The starting design was a nanobody directed at an SMI1/KNR4 family protein from Tenacibaculum, and it rested all three of its CDR loops on a patch of target helices and adjoining loops. All structures and binding effects described here were predicted by computation rather than measured in a laboratory.

Target sequence: MEWKFKKNSLDNSQIKLIEQELSVKLPIEFVALIKQNNGARPSKNSYDLKNEKGKFFDSLIDYSFEEKNNVVAVYKRLKTDSVNKMIPFGEDGFGNYICFNYVNEENPNVVFYDHEINEVIEMTNSFNEFLDLLY

Starting nanobody: QVQLVESGGGLVRTGGSLRLSCAASGSISEYYIMKWYRQAPGLQREWIATISSLGKSDYASSVEGRFTGSRENEETVYLYLNNLEPEDTAVYYCEVTDFRTVETYWGQGTQVTVSS

Predicted starting complex, target first:
Amino acid sequence: MEWKFKKNSLDNSQIKLIEQELSVKLPIEFVALIKQNNGARPSKNSYDLKNEKGKFFDSLIDYSFEEKNNVVAVYKRLKTDSVNKMIPFGEDGFGNYICFNYVNEENPNVVFYDHEINEVIEMTNSFNEFLDLLY
Amino acid sequence: QVQLVESGGGLVRTGGSLRLSCAASGSISEYYIMKWYRQAPGLQREWIATISSLGKSDYASSVEGRFTGSRENEETVYLYLNNLEPEDTAVYYCEVTDFRTVETYWGQGTQVTVSS
């Protein structure tokens, strides 16, 4: 997997502030990736979901607050009626988001948030399994 | 460079109320964590409140239900102190951490004195 069009790099202190603000523990493998690849686009950018083939994954969400459309801004726009805390990490460029879904503060699964109907679709049990879906 | 200025301290009787403010003199981002601390004579500095850019508020058990923090605008946060007791006598400090720079700023403090 190649990552292009990176935003500002992140360090551990920024990650800790984000985890504190959102009251979650981000997956270790995700943190390792975004430190150098914050906001980047993957070379494999297609995935299948339900009956739909070849859905587009545009980019990782900005965690450096360089962009207006950063992790906190997107989090605030997600529906707040969800029982589980959903932390966005990816976007498709059409207003939908791929999120960590937290039943507690650790070990999230990965879900797709459909902004048109405010529905959540389960995708994988981990971030690395999500990356393995990309082709 | 950001400077923080606390104000609103003073002398008040038991059961009284005060409003403290923490005002930034420079630009901080809209993504921040603000904390309030106090230091009573002869004691260590004590965390009492956190107010974040998400509007989340958290309080030490010693002040919960009596103190309330709120954000007025991009430069000013308030701490409302109600039902004050002599044990609330302290210098009150605000601290701001900016998410973009991870820089932390402190104010000089404001004195609150509660008489019996």

Residues are numbered sequentially along each chain, not by an antibody scheme. In CDR1, Tyr31 lay against target Phe65, Asn70 and Val72. In CDR2, Leu54 nestled among target Glu21, Val72, Tyr75 and Lys76, while its neighbours supplied hydrogen bonds. In CDR3, Thr97, Phe99 and Val102 gathered around target Leu17, and Phe99 and Arg100 met target Phe65. Each variant was made from the best design so far, called the parent, and compared with it.

## Variant 1: Met34 to Thr, Ser52 to Arg, Phe99 to Leu

Met34 had no steady target contact, Ser52 hydrogen-bonded to target Glu21, and Phe99 touched target Leu17, Glu21 and Phe65. Together the substitutions left predicted binding essentially unchanged and were not kept. Arg52 lay against Glu21 and bonded to the backbone of target Gln20, while Thr34 made no contact. Leu99 kept the ring's partners and added a backbone hydrogen bond to target Gln14. The individual effects may have been small or may have cancelled.

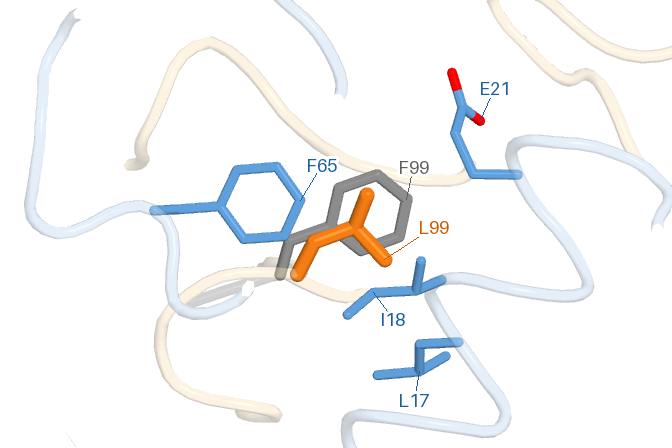
Phe99 to Leu beside target Leu17, Ile18, Glu21 and Phe65, with the old side chain gray, the new one orange and target residues blue. The close-ups each come from a single predicted structure, whose polar contacts are dashed; some don't hold up in repeat predictions, and the text doesn't count them.

## Variant 2: Ser57 to Ala, Phe99 to Leu, Arg100 to Lys

Ser57 had no lasting target contact, whereas Phe99 and Arg100 shared target Phe65. This combination was predicted to boost binding and became the parent. Leu99 and Lys100 kept their predecessors' partners, Ala57 gained none, and binder Val102 lost target Ser13. These contacts did not explain the gain or single out a substitution.

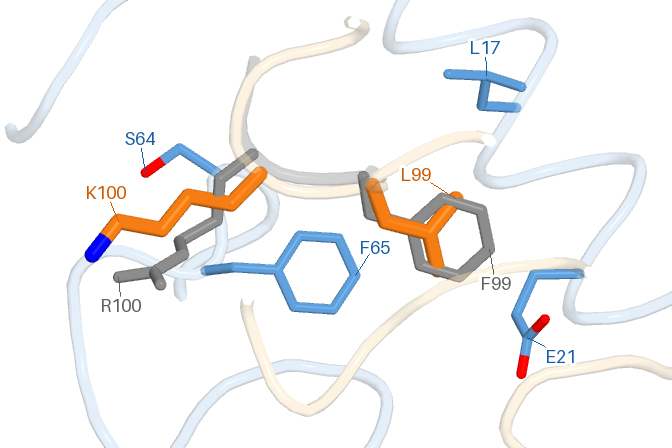
Phe99 to Leu and Arg100 to Lys near target Leu17, Glu21, Ser64 and Phe65.

## Variant 3: Glu30 to Lys

Glu30, in CDR1, made no steady contact with the target. Reversing its charge was predicted to diminish binding. Lys30 made no contact either, but binder Ile33 lost a contact with target Gln20, so the effect may have passed through the shape of the loop.

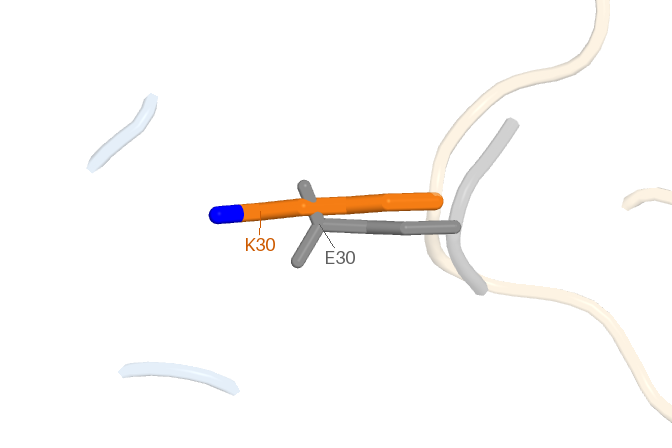
Glu30 to Lys, with no target residue near enough to draw.

## Variant 4: Leu99 to Arg

Leu99 lay against target Leu17, Glu21 and Phe65. Arginine was predicted to diminish binding greatly, and the complex could not be modelled with confidence. Despite the nearby glutamate, a long, charged side chain probably suited this largely hydrophobic site poorly.

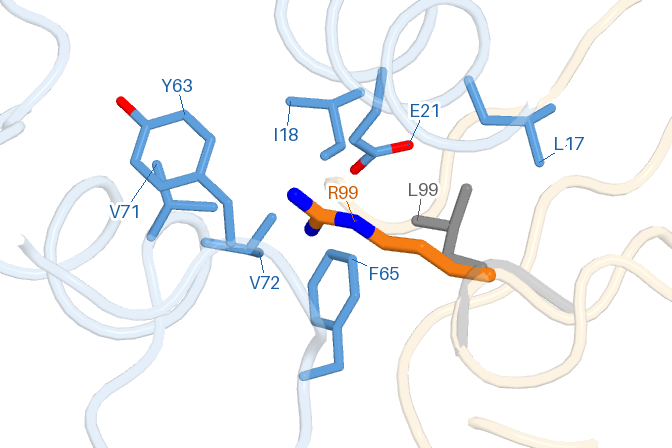
Leu99 to Arg, laid onto the parent's pose, among target residues including Leu17, Glu21 and Phe65.

## Variant 5: Leu99 to Trp

The same leucine, between target Leu17 and Phe65, was exchanged for the largest aromatic residue. Predicted binding diminished sharply, and no reliable pose emerged. Since phenylalanine had been accommodated here, the likely problem was the greater bulk of tryptophan.

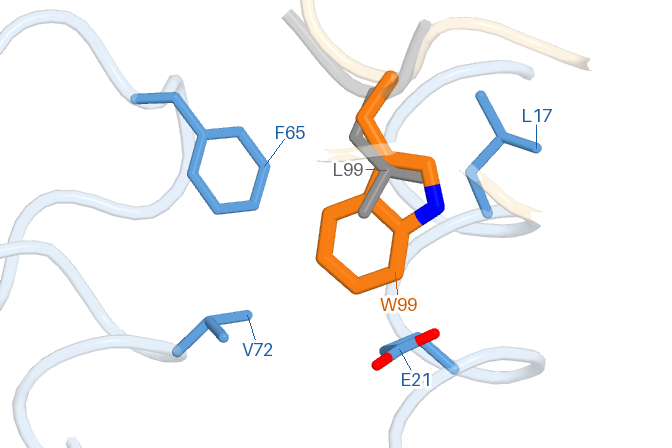
Leu99 to Trp with target Leu17, Glu21, Phe65 and Val72.

## Variant 6: Lys35 to Asp, Leu54 to Val, Lys100 to Arg

Lys35 only grazed target Gln20, Leu54 sat among target Glu21, Val72, Tyr75 and Lys76, and Lys100 touched target Phe65. The set was predicted to diminish binding severely, leaving no trustworthy model of the contacts. The shorter valine may have underfilled its site, or the charge reversal may have placed an acid too near Glu21.

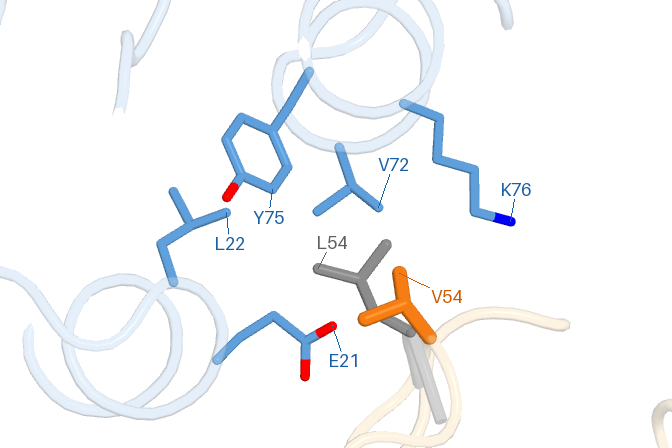
Leu54 to Val, laid onto the parent's pose, with target Glu21, Leu22, Val72, Tyr75 and Lys76.

## Variant 7: Tyr31 to Trp

Tyr31 covered target Phe65, Asn70 and Val72. Tryptophan made little difference to predicted binding, so tyrosine stayed. The larger ring also reached target Ala73, while binder Val102 lost target Gln14. This site apparently had room for extra bulk without rewarding it.

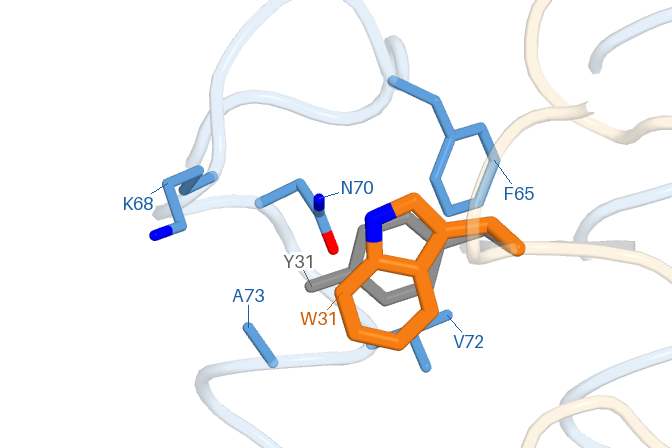
Tyr31 to Trp with target Phe65, Lys68, Asn70, Val72 and Ala73.

## Variant 8: Val102 to Glu

Val102 rested on target Gln14 and Leu17. With glutamate, predicted binding stayed about level, and the parent was retained. Glu102 kept both contacts and hydrogen-bonded to target Ser13, but it also approached target Asp11. Repulsion between the acids may have offset the new bond.

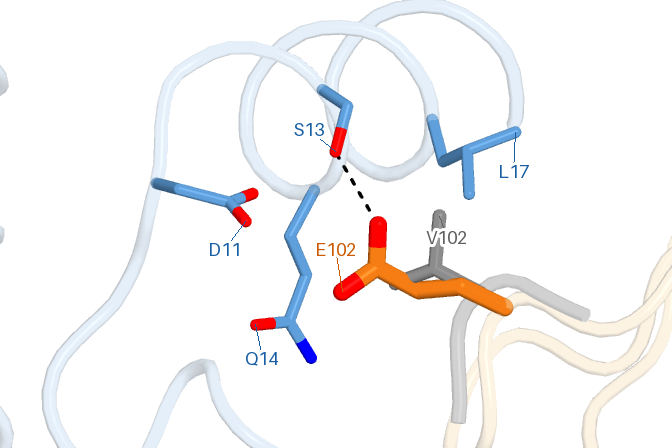
Val102 to Glu with target Asp11, Ser13, Gln14 and Leu17.

## Variant 9: Met34 to Thr

Met34, a CDR1 residue with no steady target contact, was now replaced alone. The substitution was predicted to boost binding greatly, and this variant became the parent. Thr34 did not engage the target either. This position usually faces into the nanobody fold, so a smaller, branched residue may have changed how CDR1 was supported. The same substitution had brought no net gain in variant 1, suggesting that its benefit depended on the surrounding sequence.

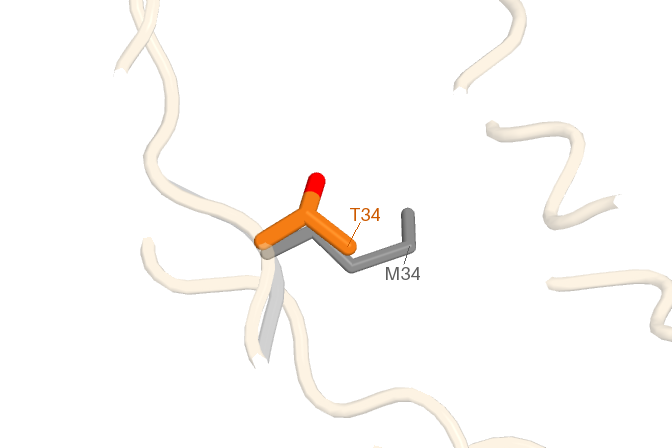
Met34 to Thr, with no target residue close enough to show.

## Variant 10: Lys56 to Arg, Leu99 to Met, Glu103 to Lys

Lys56 brushed target Ser23, Leu99 touched target Leu17, Glu21 and Phe65, and Glu103 had no steady partner. The three changes diminished predicted binding. Arg56 hydrogen-bonded to Ser23 and the backbone of target Gln20 and Glu21, Met99 added target Ile18, and Lys103 made no contact. Binder Ile33, however, lost Gln20 and Glu21, which may have outweighed the additions.

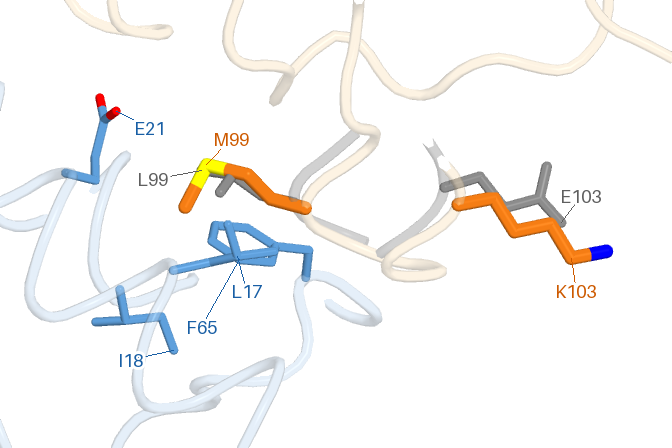
Leu99 to Met and Glu103 to Lys, with target Leu17, Ile18, Glu21 and Phe65.

## Variant 11: Ser52 to Asn, Ala57 to Ser, Leu99 to Met

In this parent Ser52 only skimmed target Glu21, Ala57 had no target partner, and Leu99 bridged target Leu17 and Phe65. Binding was predicted to diminish steeply. Asn52 settled against Glu21 and Met99 kept leucine's contacts, while binder Ile33 lost target Gln20. Such modest shifts did not account for so large a decline.

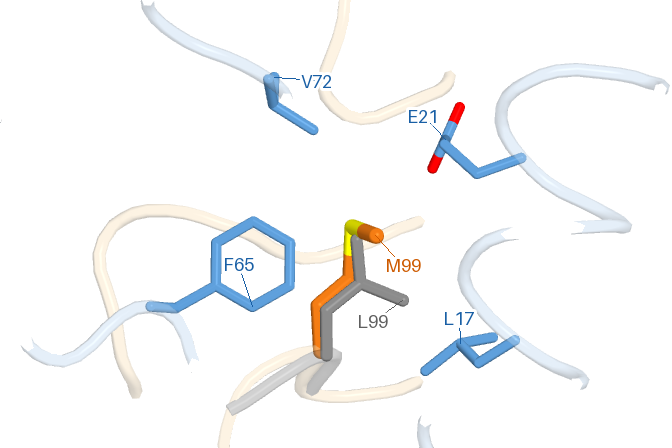
Leu99 to Met with target Leu17, Glu21, Phe65 and Val72.

## Variant 12: Ala57 to Ser, Lys100 to Arg, Glu103 to Lys

Of the three residues replaced, only Lys100 steadily touched the target, at Phe65. The combination was predicted to diminish binding. Arg100 kept that contact, and its backbone and that of binder Leu99 bonded to target Gln14, but binder Ile33 lost target Glu21. Extra hydrogen bonds again came without a net gain, and the cause of the loss could not be isolated.

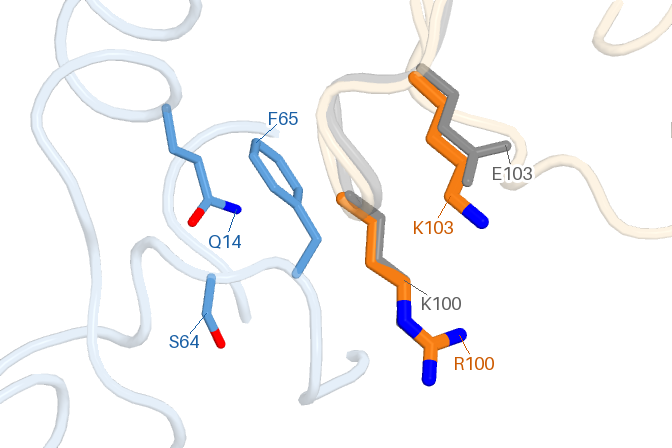
Lys100 to Arg and Glu103 to Lys, with target Gln14, Ser64 and Phe65.

## Variant 13: Ile33 to Val, Leu54 to Asn, Lys100 to Ile

Ile33 lay on target Gln20 and Glu21, Leu54 on target Val72, Tyr75 and Lys76, and Lys100 on target Phe65. Replacing them greatly diminished predicted binding. The nanobody took a different pose, with Val33 on target Leu17, Ile100 on target Ala73, and Asn54 bonded to the backbone of Gln20 and Glu21. Losing the hydrophobic leucine may have freed CDR2 from its site, although the other substitutions could have contributed.

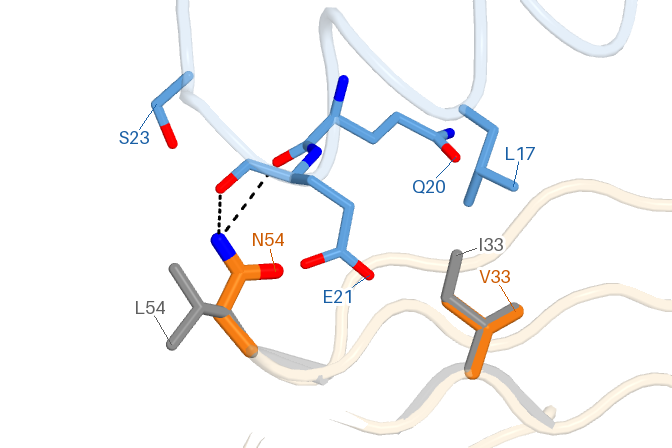
Leu54 to Asn and Ile33 to Val, with the parent laid onto the new pose, near target Leu17, Gln20, Glu21 and Ser23.

## Variant 14: Leu99 to Met

Leu99, which touched target Leu17, Glu21 and Phe65, was changed to methionine on its own. This was predicted to diminish binding. Met99 kept those partners and reached target Ile18, but binder Ile33 lost target Gln20 and Glu21, as in variant 10. The longer side chain perhaps shifted the nanobody at the expense of CDR1.

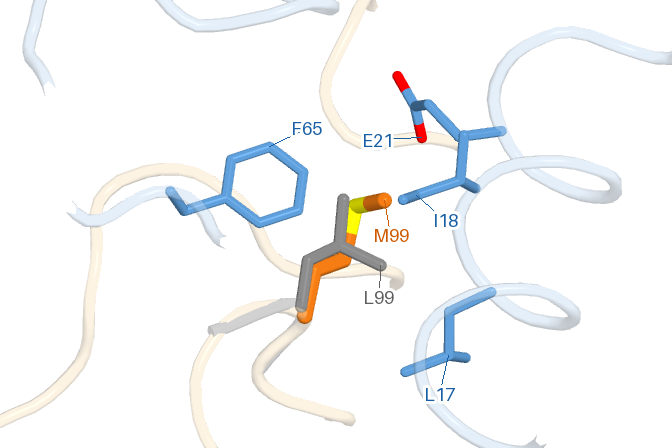
Leu99 to Met with target Leu17, Ile18, Glu21 and Phe65.

## Variant 15: Ser53 to Ala, Leu54 to Gln, Thr97 to Leu

Ser53 hydrogen-bonded to target Glu21, Leu54 covered target Val72, Tyr75 and Lys76, and Thr97 touched target Leu17. Predicted binding was greatly diminished, and the model gave no dependable placement. A lost hydroxyl at 53, a polar group at 54 and crowding at 97 were all plausible causes.

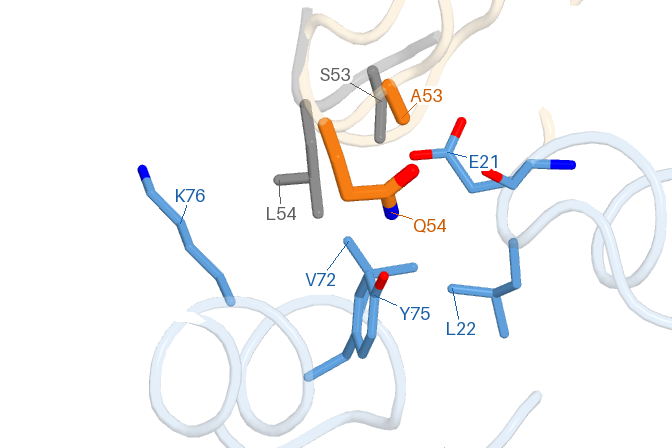
Leu54 to Gln and Ser53 to Ala, laid onto the parent's pose, with target Glu21, Leu22, Val72, Tyr75 and Lys76.

## Variant 16: Ala57 to Ser

Ala57, in CDR2, had no steady target contact. Restoring the original serine was predicted to diminish binding. Ser57 also made no contact, so alanine may have acted through the conformation of the loop. The result suggested that Ala57 had contributed to the gain in variant 2.

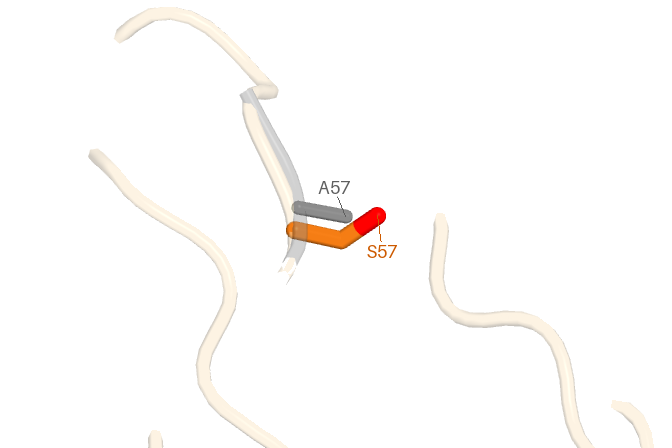
Ala57 to Ser, with no target residue within drawing range.

## What the target favored

The best design was variant 9, which carried Met34 to Thr, Ser57 to Ala, Phe99 to Leu and Arg100 to Lys. It was predicted to bind far better than the starting design, with an interface modelled at moderate confidence.

Final nanobody: QVQLVESGGGLVRTGGSLRLSCAASGSISEYYITKWYRQAPGLQREWIATISSLGKADYASSVEGRFTGSRENEETVYLYLNNLEPEDTAVYYCEVTDLKTVETYWGQGTQVTVSS

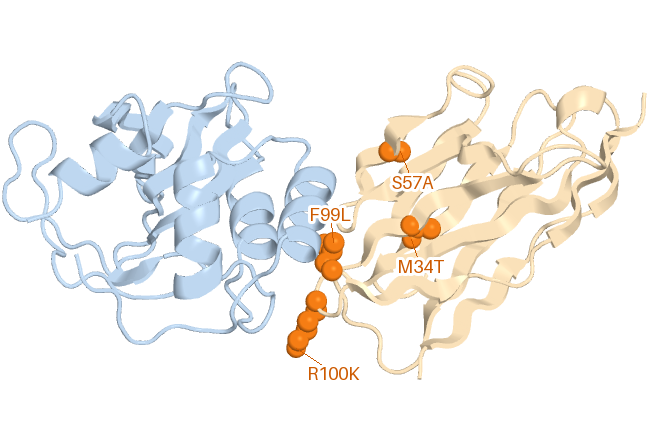
The final complex, with the target pale blue, the binder pale orange and side chains that differ from the start as orange spheres.

The predictions favored medium-sized hydrophobic side chains at two binder positions: Leu99 against target Leu17 and Phe65, and Leu54 against target Val72, Tyr75 and Lys76. Around them, an aromatic residue at 31 covered target Phe65 and Asn70, Ile33 lay on target Gln20 and Glu21, and Ser53 hydrogen-bonded to Glu21. Binder Thr97, Lys100 and the more tolerant position 102 completed the interface. Away from direct contact, the predictions preferred threonine to methionine at 34 and alanine to serine at 57.

They disfavored methionine at 99, tryptophan and arginine there much more strongly, and lysine at 30. Every variant that replaced Leu54 also fared far worse, though always alongside other substitutions. Added hydrogen bonds were no guarantee of better predicted binding, particularly when Ile33 lost contact with the target.